Fitting a minibinder to a tetratricopeptide repeat protein

A tryptophan, with tyrosines for neighbours, marks the binding site on this tetratricopeptide repeat protein from an unclassified Pseudomonas. Facing it is a helical minibinder of 94 residues. The structures and changes in binding described here all come from computation, and none has been measured.

Target: MPTYYHLGLALTDLGQYREAAEAFSTGLQRQPDYAWAYYARGIAYDHLGDKDDAKADFMKFSQIANKKYVLEEQKAKLAEYRISMP

Starting binder: MSPFERFEKLVKERAEVFLEYAADERSRRKVKRNIREAIEYARKGDREGVILALASLGSGRNNEEFPNLTEDQENELEYFLYQMRLEAKKVLAQ

Backbone model:
């Protein structure tokens, strides 16, 4: 999972958002509870304008993320989608 | 402190945890190389170099370079990588 996650992050930072979403999805097939990947894929979908897919990923992140490791930037993005951390 | 100085300080400080969790001397050498490259490329303003160095540091976790991490340790390393990525963006925005 971390390899696909970090590939997706690099693709995101290079502006290749659809390719990034595909990389995250590949990793999530192998480890479907990797919270970091849901958040990152949500960001890729947000850039693509795929708001429903982005919201679904941010909701999954909010449900499974370890709150100890959630950043204020991430909370702010979730709030844009009207999602609060439990 | 400048964005670059914050980035360099963060990366060097967090690298100690990556080195502690690394499986062996080969893995520690890879961590040290990735850290050095991330700082060097950030100093030069080389966006792709920084992105690749940080991705390489993160990707090594799948290849047994960091075996037997607890879930908390795994999250800890990802949290640090995310912070490094955010600070790198601030350096490269200039």

The binder's fourth helix lies across the target's Trp36, reaching from Tyr69 at one end to Asp13 at the other, while its third helix meets the target's Ala10 and Leu14. Each trial makes replacements in the parent, the best design so far, and is compared with it.

Trial 1. With R47M, E74R and Y79Q, predicted interaction with the target is disfavoured. Met47 cannot repeat arginine's hydrogen bond to the backbone of target Asp13, and Arg74 stays peripheral. Gln79 adds a backbone hydrogen bond to target Tyr69, but may suit these aromatic surroundings less well than a ring.

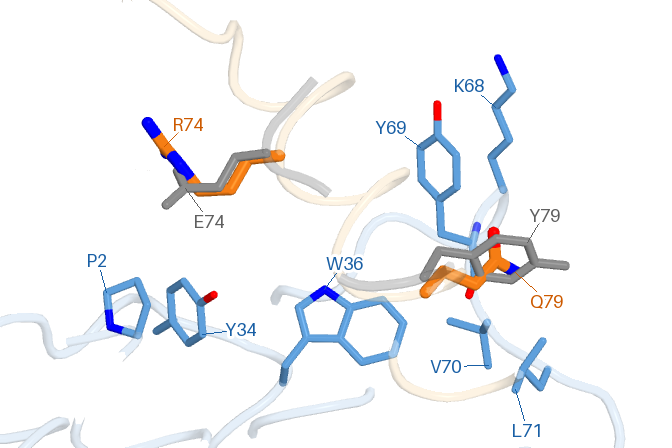
Y79Q and E74R near target Tyr34, Trp36 and Tyr69, with old side chains gray, new ones orange and target residues blue. Dashes in these pictures mark polar contacts in a single prediction; the text follows the consensus of the predictions, so the two can differ.

Trial 2. Introducing E78M, L81Y and Y82F lowers predicted affinity. Methionine gives up Glu78's hydrogen bonds to target His6 and Tyr34, and Phe82 lacks the hydroxyl that bonded to target Glu73. Tyr81 newly reaches target Leu9, apparently too little compensation.

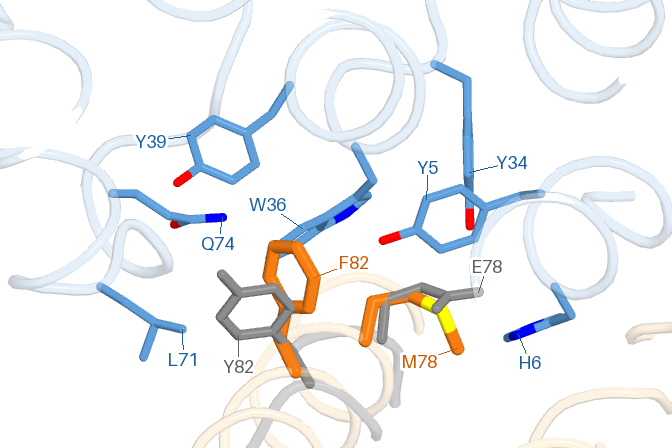
E78M and Y82F among target His6, Tyr34, Trp36 and Leu71.

Trial 3. According to the model, G58T and L81N decrease binding. Thr58 now leans on target His6, but polar Asn81 lets go of it, and binder Glu78 stops packing there too. Disturbed packing around this histidine is a plausible cause.

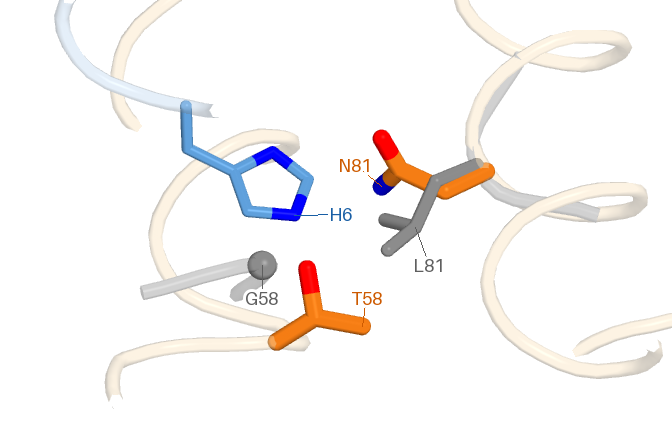
G58T and L81N beside target His6.

Trial 4. Under Y82A and L86F, the computed interaction is essentially unaffected. Alanine keeps contact with target Leu71 while losing Trp36 and the hydrogen bond to Glu73, against which Phe86 rests as leucine did. The binder's Tyr82 seems dispensable, unless Phe86 masks its loss.

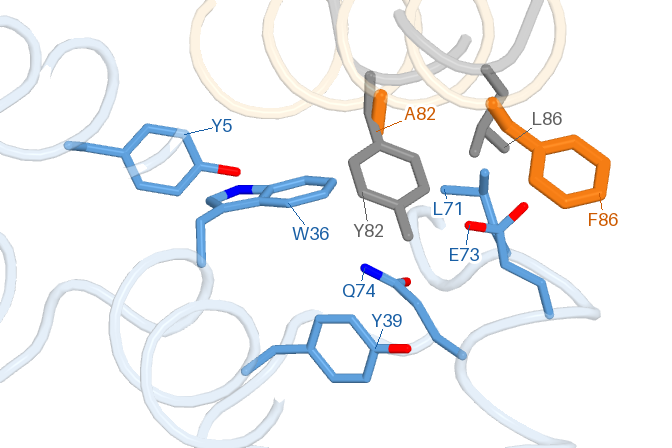
Y82A and L86F near target Trp36, Leu71 and Glu73.

Trial 5. Putting in Y82W and R85F sharply reduces predicted affinity. The binder cannot be placed reliably, so there are no new contacts to read. Phenylalanine cannot form Arg85's salt bridge with target Asp13, and tryptophan may crowd position 82.

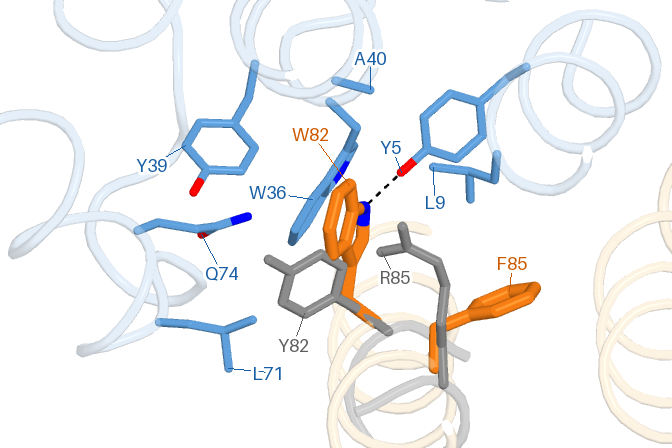
Y82W and R85F with target Leu9, Trp36 and Leu71.

Trial 6. The model has N75G, Y82F and R85K weakening binding greatly. Again the binding arrangement is uncertain. Glycine removes the side chain that hydrogen-bonded to target Trp36 and may loosen the helix, although either companion replacement could share the blame.

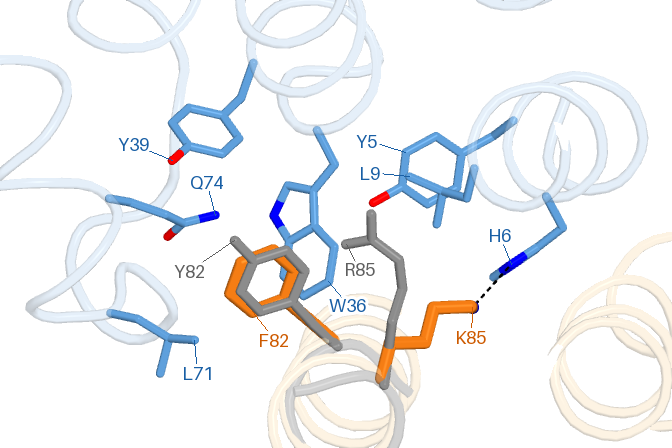
Y82F and R85K with target Leu9, Trp36 and Leu71.

Trial 7. With R61I and L86R, predicted interaction is favoured. Ile61, in a loop, still touches target Pro2 but drops the hydrogen bond to Tyr34. Arg86 turns simple packing on target Glu73 into a salt bridge, which may help, even as binder Asp72 loses its bridge to Lys68. This design becomes the parent.

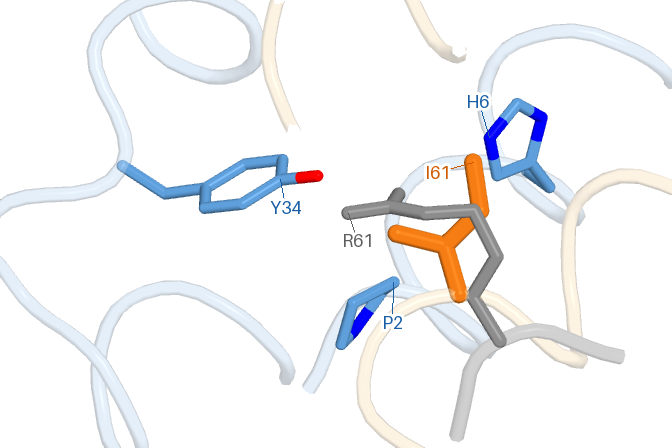
R61I near target Pro2, His6 and Tyr34.

Trial 8. Introducing E74V, N75D and Y82E raises predicted affinity substantially. Val74 keeps contact with target Tyr34, and Glu82 retains only Leu71. Asp75 hydrogen-bonds to target Asn66 as well as Trp36, while binder Asp72 gains Asn66 and recovers Lys68. This polar network may outweigh the loss of Arg86's salt bridge and the approach of binder Glu71 to the like-charged target Asp33. All three replacements pass into the new parent.

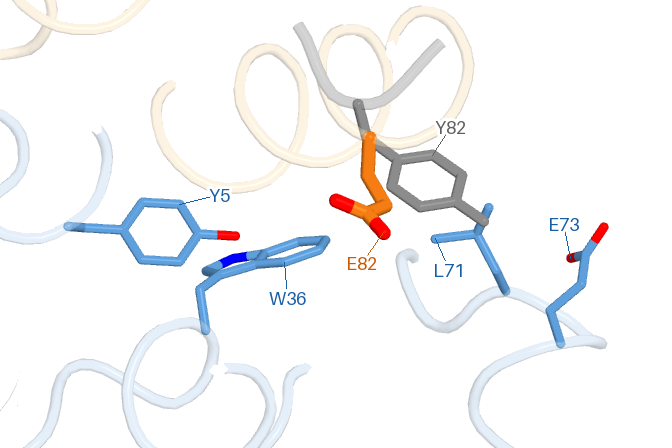
Y82E among target Tyr5, Trp36, Leu71 and Glu73.

Trial 9. According to the model, N63S, D72E and E87I decrease binding. Glu72 keeps aspartate's partners on the target, though binder Asp75 loses Asn66. Positions 63 and 87 have little or no target contact, so the interface offers no clear explanation.

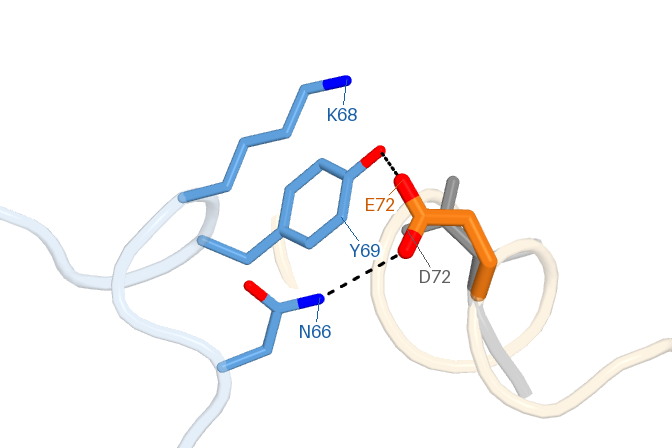
D72E facing target Asn66, Lys68 and Tyr69.

Trial 10. Under S59G, E78K and R86Y, the computed interaction is strongly disfavoured. Lys78 still hydrogen-bonds to target His6 and Tyr34 but no longer packs against Tyr5 or His6. Gly59 remains marginal, and Tyr86 stays on target Glu73. The reversed charge at 78 is a reasonable suspect.

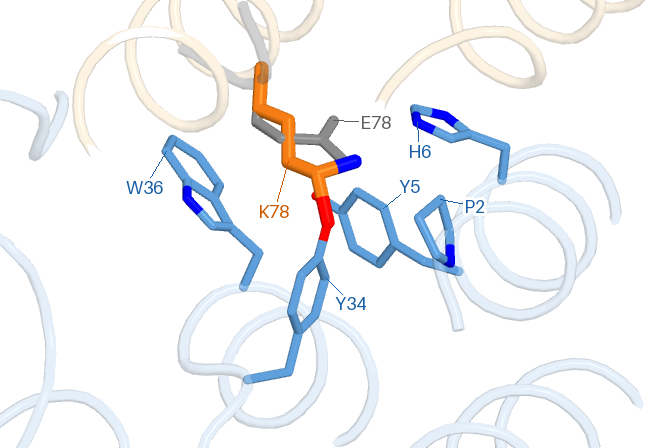
E78K among target Tyr5, His6, Tyr34 and Trp36.

Trial 11. Adding I51V, D72E and K89L leaves predicted affinity about level. Valine covers the same target residues as isoleucine, Ala10, Asp13 and Leu14, and Glu72 preserves the bridge to Lys68. Leu89 exchanges a salt bridge with target Asp13 for packing. The parent is kept.

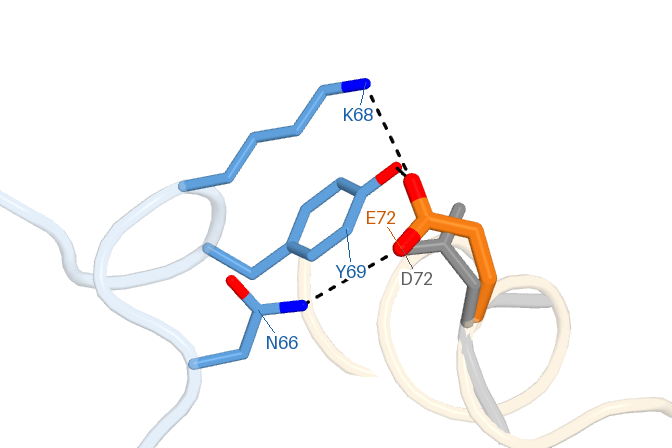
D72E beside target Asn66, Lys68 and Tyr69.

Trial 12. With just I51V and D72E, modelled binding is again much like the parent's. Both side chains keep their partners. Comparison with trial 11 isolates K89L and suggests that the binder's Lys89 salt bridge contributes little.

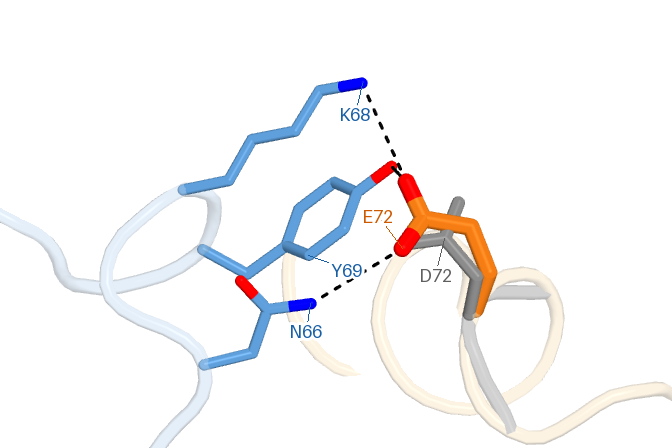
D72E with target Asn66, Lys68 and Tyr69.

Trial 13. With S59Q, I61W and Y79I, predicted interaction is heavily disfavoured. Gln59 gains a backbone hydrogen bond to target Thr3, Trp61 stays on Pro2, and Ile79 still touches Trp36, Tyr69 and Leu71. However, binder Asp72 loses its salt bridge, as it did in trial 1, hinting that the ring at 79 helps seat this region.

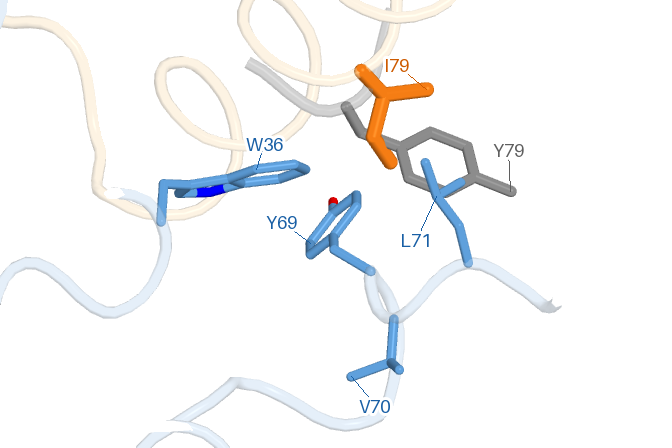
Y79I against target Trp36, Tyr69 and Leu71.

Trial 14. Introducing R47H, E48N and R85H causes a large fall in predicted affinity. Positions 47 and 48 only graze the target, before and after. Shorter and mostly uncharged, His85 loses target Leu9 and reduces the Asp13 salt bridge to a hydrogen bond, making it the likeliest cause.

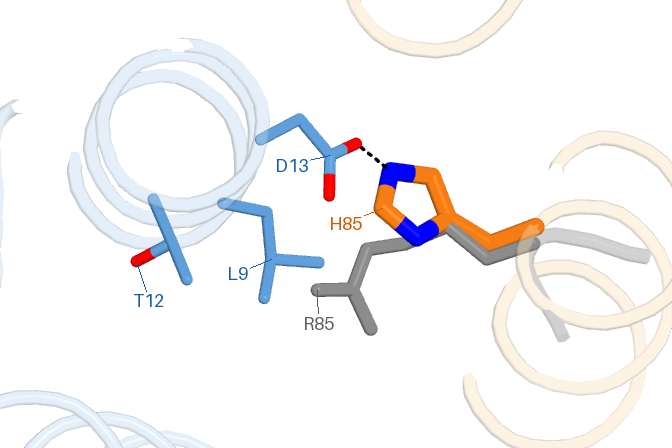
R85H near target Leu9, Thr12 and Asp13.

Trial 15. According to the model, R47K and D72E leave binding roughly unchanged. Lys47 adds a hydrogen bond to the backbone of target Asp13, and Glu72 again stands in for aspartate, so the parent stays. Three neutral results with D72E suggest that trial 9 suffered from its other replacements.

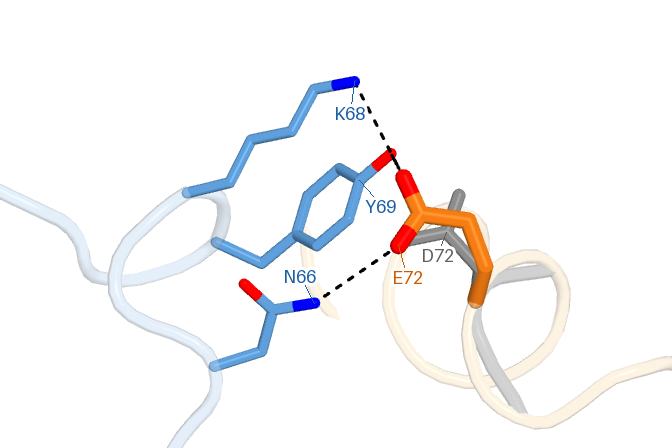
D72E alongside target Asn66, Lys68 and Tyr69.

Trial 16. Under I51P and E76D, the computed interaction is disfavoured. Proline, a poor fit within helices, abandons target Ala10 and Leu14. Asp76 trades packing on target Tyr69 for a hydrogen bond, and binder Asp72 loses Asn66 and Lys68. Either site could be responsible.

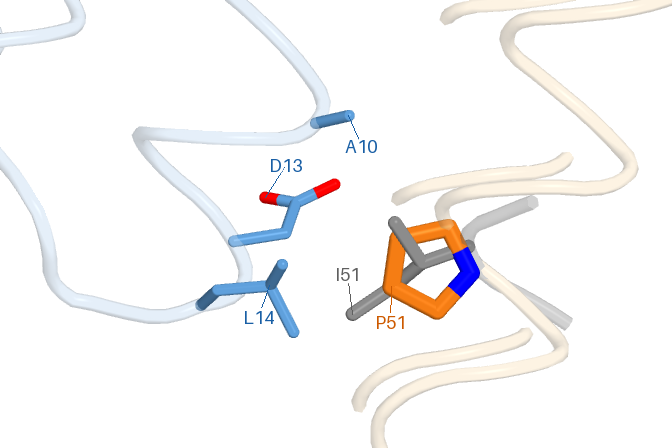
I51P opposite target Ala10, Asp13 and Leu14.

Trial 17. Putting in V11M, D75E and E82Y lowers predicted affinity steeply. Position 11 is off the interface. Tyr82 restores contacts with target Trp36 and Glu73, but the longer Glu75 misses Asn66, and binder Asp72 loses both Asn66 and Lys68. Much of the network from trial 8 is undone, which may explain the fall.

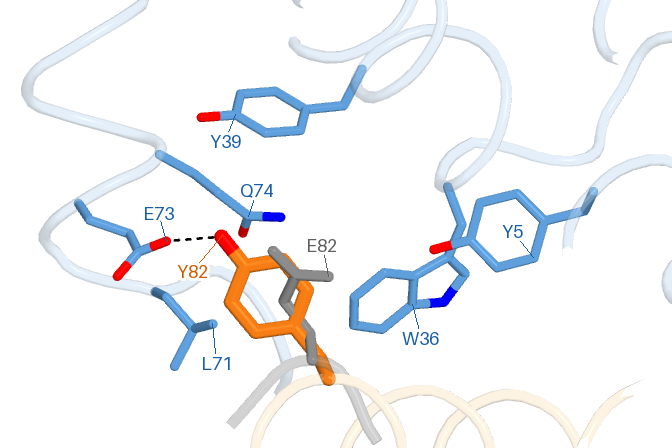
E82Y among target Trp36, Leu71 and Glu73.

Trial 18. The model has V31I, D75E and E78Q decreasing binding greatly. Ile31 makes no steady target contact. This time Glu75 holds target Asn66 but misses Trp36, suggesting that aspartate's length is better for bonding to both. Neutral Gln78 keeps its hydrogen bonds but packs less widely.

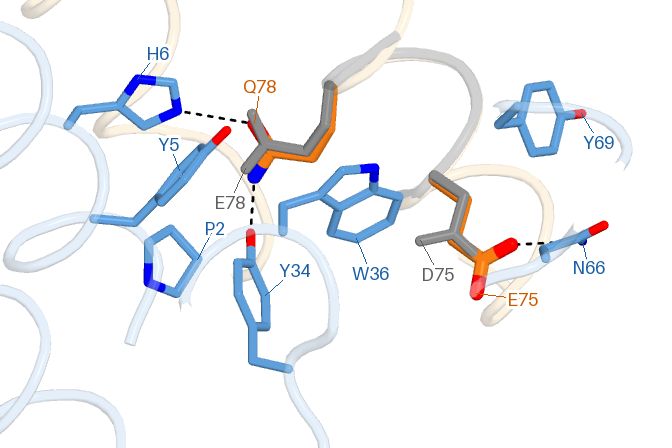
E78Q and D75E near target His6, Tyr34, Trp36 and Asn66.

The best design is the one from trial 8, carrying R61I, E74V, N75D, Y82E and L86R. It is predicted to bind far better than the start, with a confidently modelled interface.

Final binder: MSPFERFEKLVKERAEVFLEYAADERSRRKVKRNIREAIEYARKGDREGVILALASLGSGINNEEFPNLTEDQVDELEYFLEQMRREAKKVLAQ

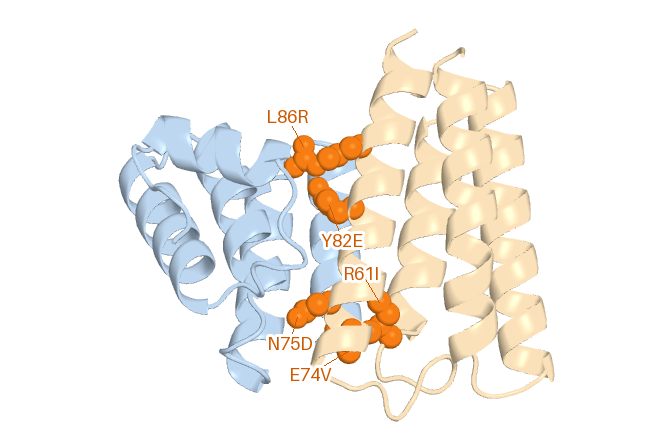
The final complex, with the target pale blue, the binder pale orange and side chains changed from the start as orange spheres.

What does this target want? The predictions favour acidic and aromatic side chains around its Trp36: binder Asp75 linking Trp36 and Asn66, aspartate or glutamate at 72 for Lys68, Glu78 for His6 and Tyr34, and Tyr79 against Trp36, Tyr69 and Leu71. Further along, they favour Arg85 opposite the target's Asp13, leucine at 81 on His6, and isoleucine or valine at 51 over Ala10 and Leu14. Binder position 82 seems not to need a ring, and 89 can do without its charge.

Designs fare worse in the predictions when they lengthen Asp75, replace Glu78, Tyr79 or Arg85, or put proline at 51. Those replacements all came with others, so each warning remains an inference.